Designing a minibinder against a Spirochaetota glutaredoxin

Target, glutaredoxin (possibly one domain of a longer protein): MIQIIGTKKCKETAKAIRSCKERNLAFQFVDLGQRTLSDGEWRSLFSAYSAEDLLDEASAYFIKEGYAWRSYDAAEELVAHPQLLKTPVLRCKGKVHLGYDPAVLTAWGAL
Starting binder, 85 residues: SEKEHEKEKFEVVRIYRKIFNKLLEAVINRMGGGKESRKRLKEIYEKHFKKLVKSLMGSPIEELEKIAEKHMKEYAKELLKALKQ

The predicted pose of the binder on its target:
């Protein structure tokens, strides 16, 4: 089962969901507006990507809180403020991919 | 123009903030990530990044790279020293 981690407002998340529906791929939408990620889910993401690479500098929260001009621990900030996460994050059976990629969805749907 | 120079300084700060963060993560991962060790490493980051931003904002545009590299090297040196302890 493919997990699509994102938000309803994210266009790239919507593309990933639509791609799974059109290809009849089993998926679960993990809506960050409705729940946080578990410690295990965060460990999975951080094992695949530097936390700094997962952090969305374009997010309203990043800009509003002035992250551009101050030090921070990216992993701790993401866990505390999941709205900082770049979306979508695709996850399947321990594999993680940052961003919408229809080739990844197709490959993981065959697993 | 003055606005153009501010944008260029912002981009240098942005680039080096990413470098600072990735170095922090690398050192934390090597030390095993204990809470107290992580706090000390973050204090090193904060100290050097504040100096970097202050120096860049007061500098001519032609000196930005040299100044940023100096602060990055001092930061990396202190991080590596903390790792060996």
């Amino acid at each position: 089962m493919i997990q699509i981690i994102g938000t309803k407002k994210c266009k790239e998340t919507a593309k990933a969901i639509r791609s799974c529906k059109e290809r009849n791929l089993a998926f679960q939408f993990v809506d960050l507006g409705q729940r946080t990620l578990s410690d295990g889910e965060w460990r999975s993401l951080f094992s695949a990507y530097s936390a700094e690479d997962l952090l969305d500098e374009a997010s309203a929260y990043f800009i509003k809180e002035g992250y551009a001009w101050r030090s921070y621990d990216a992993a701790e900030e993401l866990v505390a403020h999941p709205q900082l996460l770049k979306t979508p994050v695709l996850r399947c059976k321990g594999k993680v991919h940052l961003g919408y990629d229809p080739a990844v969805l197709t490959a993981w749907g065959a697993l | 123009s003055e606005k153009e120079h501010e944008k260029e300084k912002f981009e240098v700060v942005r680039i080096y903030r990413k470098i600072f963060n990735k170095l922090l993560e690398a050192v934390i991962n090597r030390m095993g990530g204990g809470k107290e060790s992580r706090k000390r490493l973050k204090e090193i980051y904060e100290k050097h990044f504040k100096k970097l931003v202050k120096s860049l904002m007061g500098s001519p545009i032609e000196e930005l790279e040299k100044i940023a590299e100096k602060h990055m090297k001092e930061y990396a040196k202190e991080l590596l020293k903390a790792l060996k302890q």

Glutaredoxins are small redox enzymes that work with glutathione. The site on this one combines an exposed aromatic patch, A68 and W69, with the loop R70 to D73 and a set of acids: E52, E57, D73 and E76. Two binder helices cover it. In helix 1, F10 and V13 lie against the target's W69, while R14, R17 and K18 pair with its E57. In helix 2, R38 and K42 face the target's D73 and E76, Y45 rests on S71 and Y72, and F49, V53 and M57 cover W69. All structures and outcomes here are computed, not measured.

1. What happens when the binder changes from N to F at position 21, K to H at 42 and F to D at 49? In the parent sequence, N21 hydrogen-bonds to the target's E52, K42 pairs with E76, and F49 packs on W69 and R70. The variant is predicted to be strongly deleterious, and the parent sequence stays. The model finds no reliable placement for it. Swapping an aromatic ring for an acid at 49 probably costs packing, but three swaps together leave the blame unassigned.

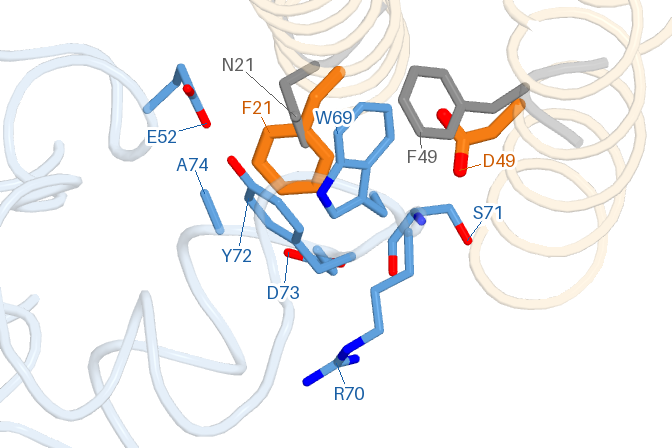
N21F and F49D laid onto the earlier pose, near target residues E52, W69, R70 and Y72, with old side chains gray, new ones orange and the target blue. Throughout, dashed lines are the polar contacts of just the one model drawn; the text goes by what most predictions agree on, which may be fewer bonds.

2. Can the binder take E to P at position 2 and F to I at position 10? E2 touches nothing steadily, while F10 packs on the target's A68 and W69. This variant outperforms its parent in silico and becomes the new parent sequence. I10 keeps both contacts, so a greasy side chain without a ring seems adequate there. The pose also shifts: K9 now reaches W69, and R17 trades its E57 salt bridge for hydrogen bonds to the backbone of Y67 and R70. The contacts do not show which swap matters.

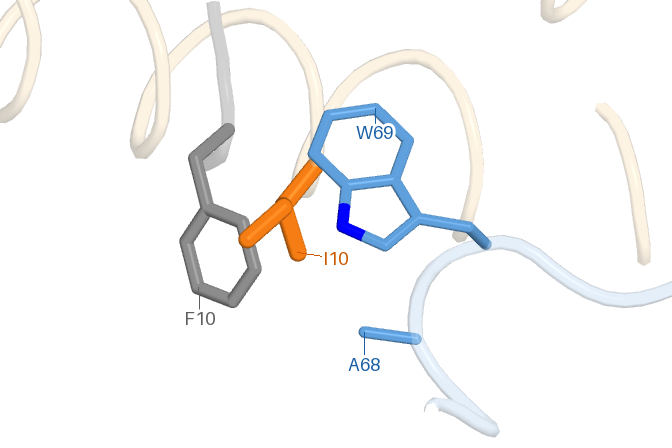
F10I beside target residues A68 and W69.

3. How does the binder respond to I to K at position 10, K to A at 39 and Y to R at 45? I10 packs on the target's A68 and W69, K39 makes no steady contact, and Y45 packs on S71. The swaps are predicted to boost binding, and all three are carried forward. K10 still lies along A68 and W69, plausibly through its long carbon chain. R45 only grazes S71, Y72 and D73, so the gain cannot be pinned on any one position.

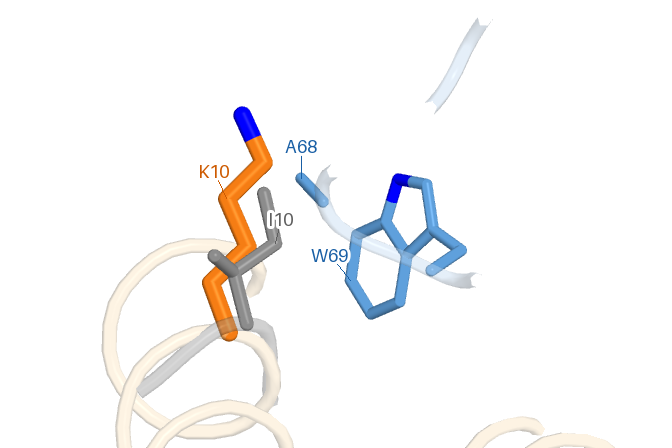
I10K beside target residues A68 and W69.

4. Does shortening an acid matter, with E to D at position 46? In the parent sequence, E46 makes only slight contact with the target's S71. The swap is predicted to be neutral, and the parent sequence is kept. D46 does form a hydrogen bond with S71, yet the prediction shows no benefit; perhaps one polar contact at this spot adds little.

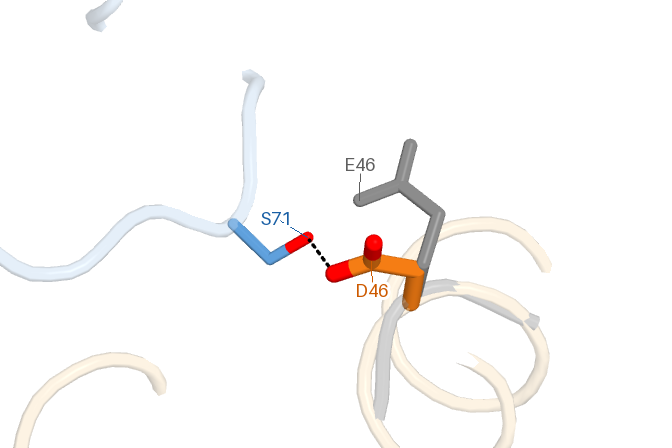
E46D beside target residue S71.

5. What does one added hydroxyl do, with F to Y at position 49? F49 packs on the target's R70 and S71. The variant falls far behind in the prediction, with no dependable pose, so F49 stays. Tyrosine keeps the ring but is larger and more polar, and the likeliest reading is that the extra group does not fit well here.

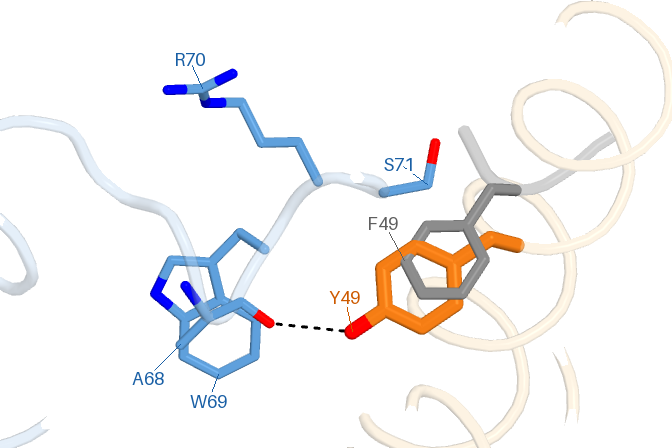
F49Y near target residues W69, R70 and S71.

6. Is the charge at position 10 needed, or will K to Q do? K10 packs on the target's A68 and W69. The change is predicted to be neutral, and K10 is retained. Q10 packs on the same two residues, which suggests that a long, flexible side chain counts for more here than its charge.

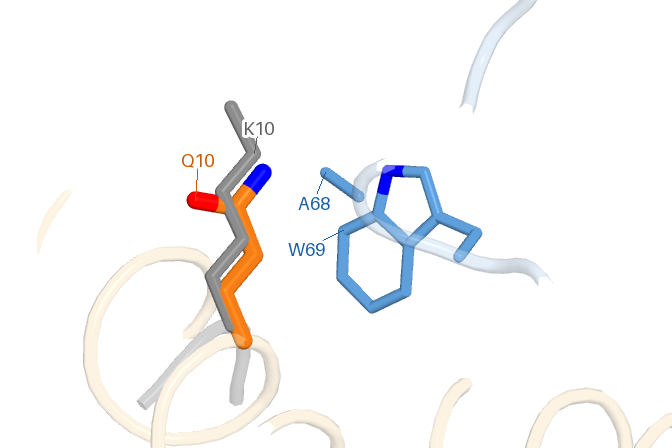
K10Q beside target residues A68 and W69.

7. What follows from R to K at position 14, K to R at 18 and M to R at 72? R14 forms a salt bridge with the target's E57; the other two have no steady contact. The trio comes out ahead in the prediction and joins the parent sequence. K14 keeps the salt bridge and also packs on E57. Elsewhere, K42 and R45 now both pair with the target's D73. More positive charge facing an acidic site is a reasonable explanation, though the three swaps are not separated.

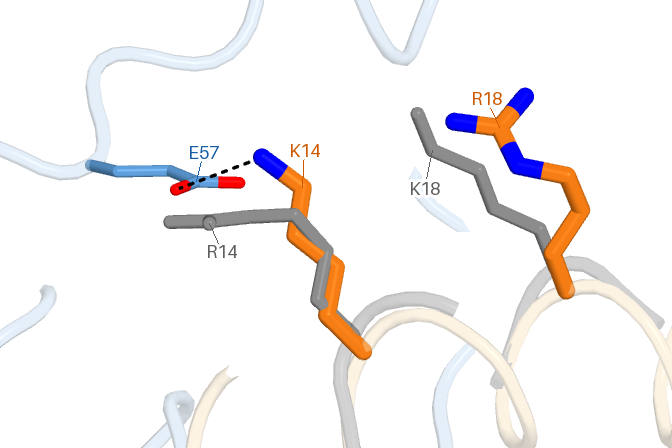
R14K and K18R near target residue E57.

8. Can position 45 carry the opposite charge, with R to E? R45 hydrogen-bonds to the target's S71 and forms a salt bridge with D73. The swap is predicted to destabilize the complex severely, and R45 remains. No trustworthy pose emerges. An acid facing D73 would likely replace attraction with repulsion, and here a single swap carries the whole effect.

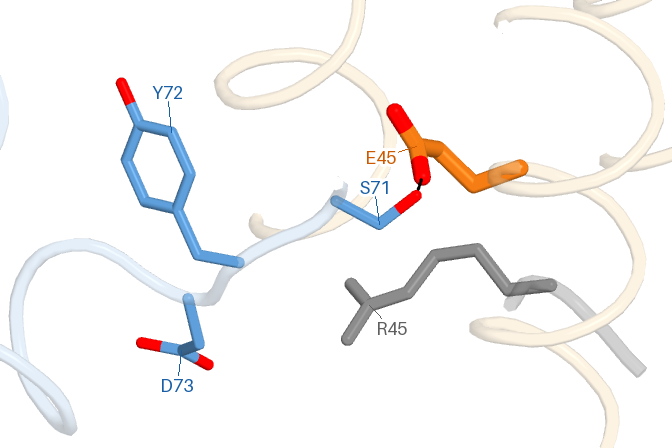
R45E near target residues S71, Y72 and D73.

9. Would a larger ring help, with N to Y at position 21, alongside E to R at 46? N21 hydrogen-bonds to the backbone of the target's Y72, and E46 only brushes S71. The pair underperforms in silico, by a clear but not drastic margin, and is dropped. Y21 packs on D73 instead of holding the Y72 backbone, R46 still only brushes S71, and R45 loses its hydrogen bond to S71. Those lost polar contacts may explain the drop.

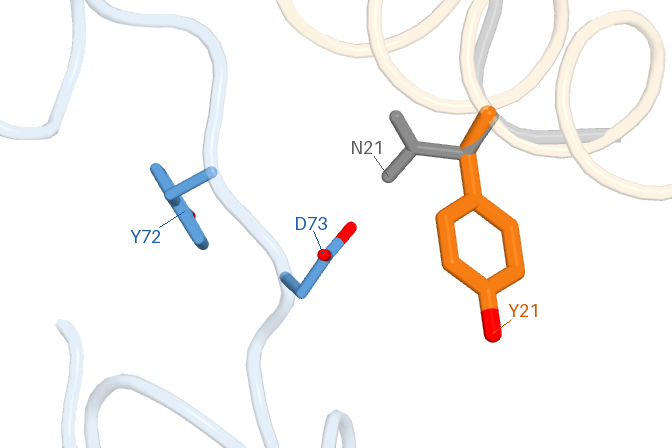
N21Y near target residues Y72 and D73.

10. How much charge can the binder give up, with K to L at position 10, R to L at 17 and R to E at 45? K10 packs on the target's A68 and W69, R17 hydrogen-bonds to the backbone of Y67, A68 and R70, and R45 pairs with D73. The triple variant is predicted to diminish binding greatly, so the parent sequence holds. Its placement is unreliable. R45E is already harmful alone; L17 also cannot make R17's polar contacts, but its own share is unknown.

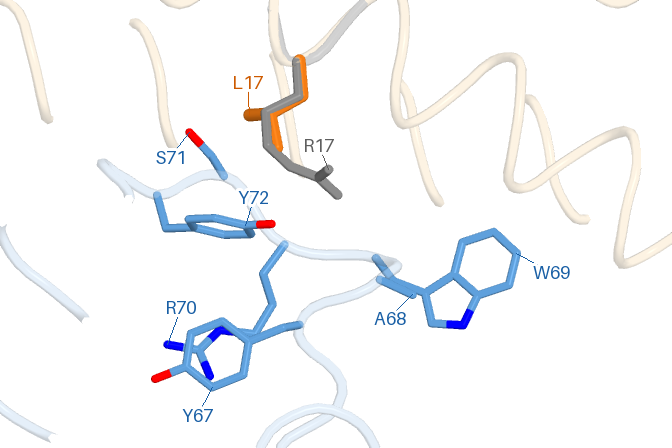
R17L laid onto the earlier pose, near target residues Y67, A68, R70 and Y72.

11. If an acid is unsuitable at position 45, what about a neutral chain, R to M? R45 bonds to the target's S71 and D73, as before. The variant is predicted to be highly deleterious, and the parent sequence is unchanged. The model gives no convincing pose. Methionine has length but no charge for D73, which probably accounts for the loss.

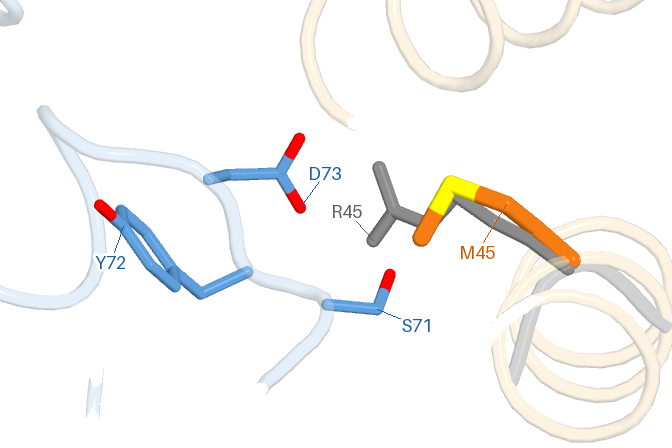
R45M laid onto the earlier pose, near target residues S71, Y72 and D73.

12. Do K to V at position 10 and F to Q at position 49 suit the site? K10 lies on the target's A68 and W69, and F49 on R70 and S71. Together they trail far behind in silico, and neither is kept. The complex has no settled pose. V10 is shorter and Q49 lacks a ring, so either could cost packing; the test cannot say which does.

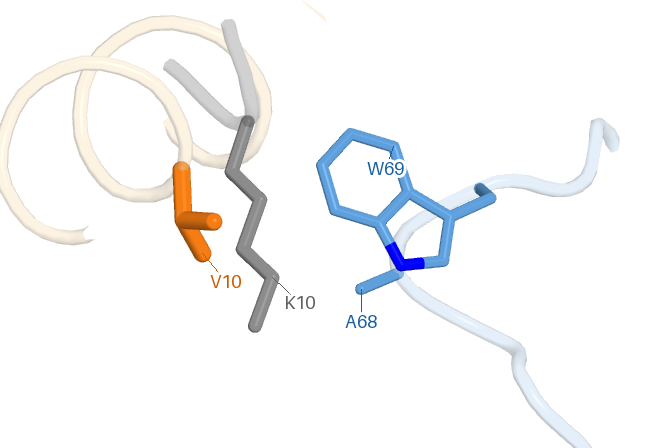
K10V near target residues A68 and W69.

13. What of K to L at position 10, E to Y at 46 and F to R at 49? K10 packs on the target's A68 and W69, E46 scarcely meets S71, and F49 packs on R70 and S71. The prediction is strongly deleterious, and the parent sequence survives intact. Again the pose is uncertain. R49 would bring positive charge close to the target's R70, a plausible clash of like charges, but the other swaps may contribute.

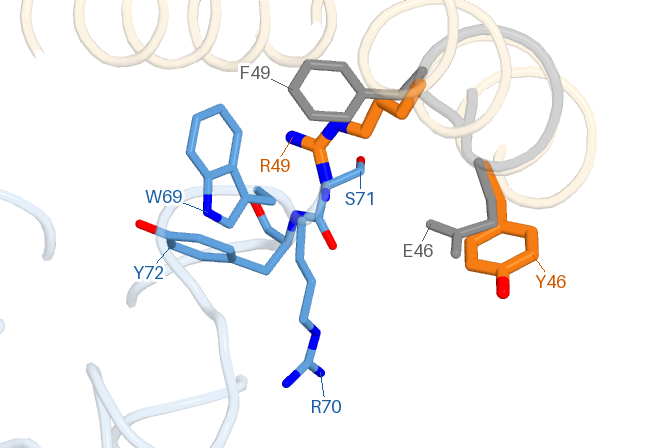
F49R and E46Y laid onto the earlier pose, near target residues W69, R70, S71 and Y72.

14. Can helix 1 turn greasier and more acidic, with K to I at position 10, V to I at 13 and K to E at 14? K10 and V13 pack on the target's W69, and K14 pairs with E57. This variant is predicted to destabilize the complex by a wide margin and is set aside. Its pose cannot be relied on. E14 would face E57 with the same charge, a likely contributor, though not an isolated one.

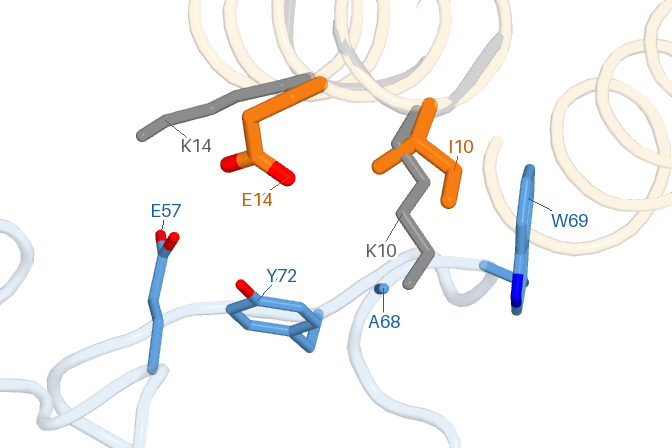
K10I and K14E laid onto the earlier pose, near target residues E57, A68 and W69.

15. Does the binder tolerate N to P at position 21 with F to Q at position 49? N21 hydrogen-bonds to the backbone of the target's Y72, and F49 packs on R70 and S71. The pair comes out far behind in the prediction, and the parent sequence continues. No firm pose is found. Proline tends to disrupt a helix, and position 21 lies within one, but Q49 confounds the result.

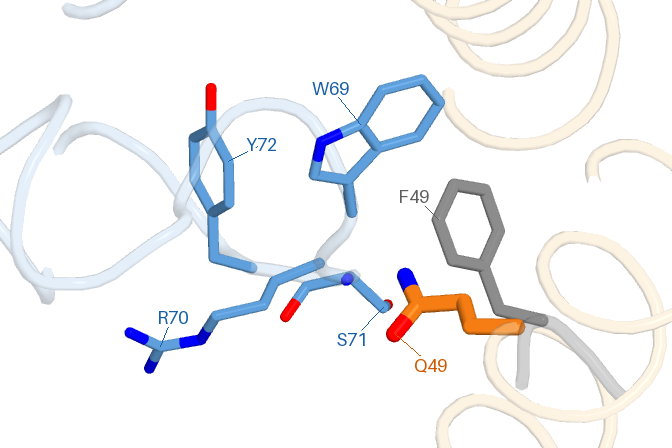
F49Q laid onto the earlier pose, near target residues W69, R70, S71 and Y72.

16. What does a smaller, more polar ring do, with F to H at position 49? F49 packs on the target's R70 and S71. The swap is predicted to be beneficial, and H49 enters the parent sequence. It keeps that packing and adds hydrogen bonds to the backbone of W69, R70 and S71. R17 gives up its own backbone bonds but gains a salt bridge with the target's E52. A ring that can also hydrogen-bond seems to suit this loop.

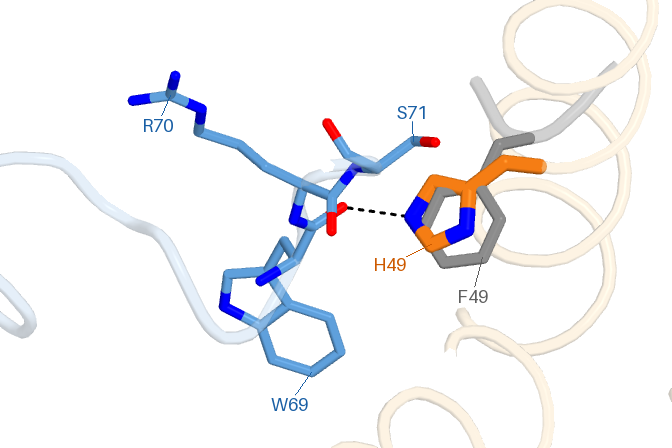
F49H near target residues W69, R70 and S71.

17. Can position 17 reverse its charge, with R to E? R17 forms a salt bridge with the target's E52, packs on S71 and Y72, and hydrogen-bonds to Y72. The change is predicted to diminish binding severely, and R17 stays. The model cannot place the variant with confidence. Repulsion between E17 and E52 is the simplest explanation, and no other swap complicates it.

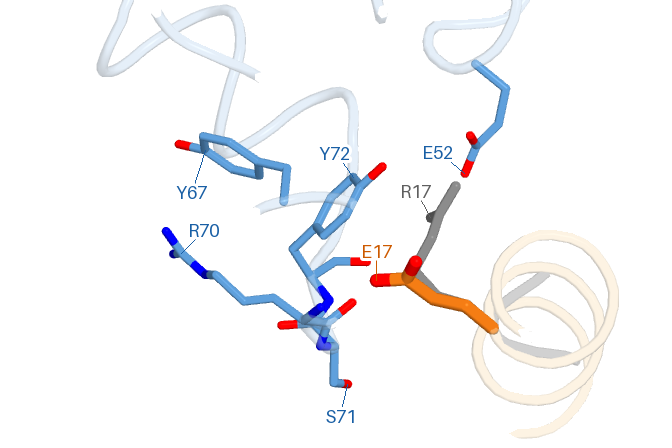
R17E laid onto the earlier pose, near target residues E52, S71 and Y72.

18. Will close relatives serve, with K to R at position 14, K to H at 42 and H to Q at 49? K14 pairs with the target's E57, K42 with D73 and E76, and H49 bonds to the backbone from W69 to S71. The variant underperforms heavily in silico, leaving the parent sequence as it is. Its predicted pose is not dependable. H42 is usually mostly uncharged, so it may pair less well with the acids, while Q49 lacks a ring; their shares are unresolved.

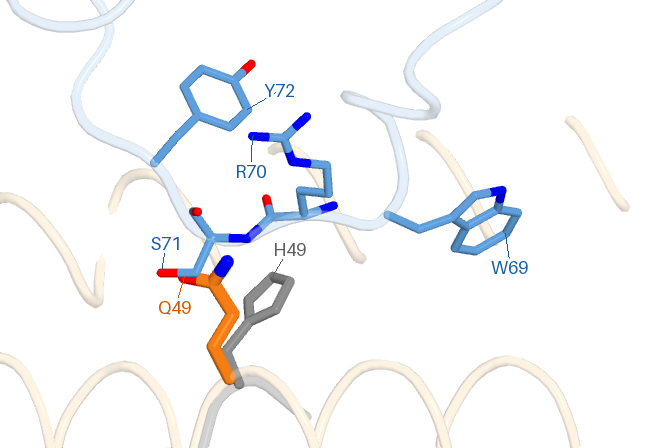
H49Q laid onto the earlier pose, near target residues W69, R70, S71 and Y72.

19. How do V to D at position 13 and V to I at position 53 fare? V13 packs on the target's W69, and V53 only skims it. The outcome is predicted to be markedly deleterious, and both valines remain. No clear pose results. An acid against W69 would probably be a poor exchange for a greasy side chain, although V53I is not tested separately.

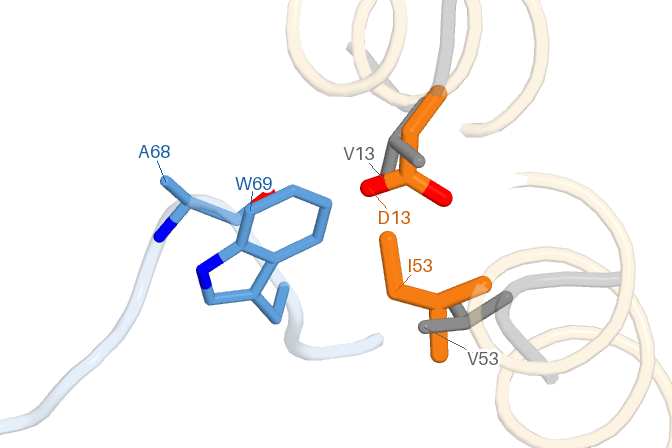
V13D and V53I laid onto the earlier pose, near target residues A68 and W69.

The overall best is the parent sequence with H49, predicted to be far better than the starting binder: SPKEHEKEKKEVVKIYRRIFNKLLEAVINRMGGGKESRARLKEIREKHHKKLVKSLMGSPIEELEKIAEKHRKEYAKELLKALKQ

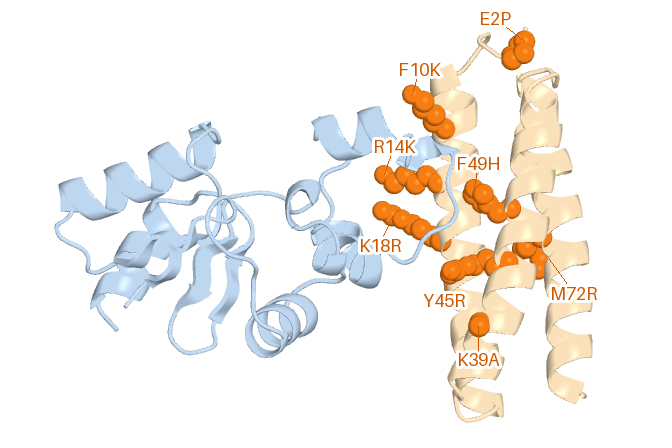
The whole final complex, with the target pale blue, the binder pale orange and the changed side chains as orange spheres.

What does this target want from a binder? The predictions favor positive charge facing its acids. R45, opposite D73, is the best supported: glutamate and methionine each fail there alone, although tyrosine served in the starting binder. R17, near E52, does not tolerate glutamate. At 14, lysine and arginine both pair with E57, while glutamate fails only in company. K42 faces D73 and E76, and histidine there appears only in failing combinations.

Around W69, the predictions favor long or greasy side chains. Lysine and glutamine are equivalent at 10; leucine, valine and isoleucine fail there only alongside other swaps, and isoleucine worked earlier. V13 is best left alone, with the same caution. Position 49 wants a ring of the right kind: histidine improves on phenylalanine, tyrosine alone fails, and aspartate, glutamine and arginine fail in combinations. N21 holds the Y72 backbone, and none of its replacements, all tested in company, helps.

Above all, avoid placing acids opposite E52, E57 or D73. The binder's own E25 still sits close to D73, a like-charge pair that remains untested.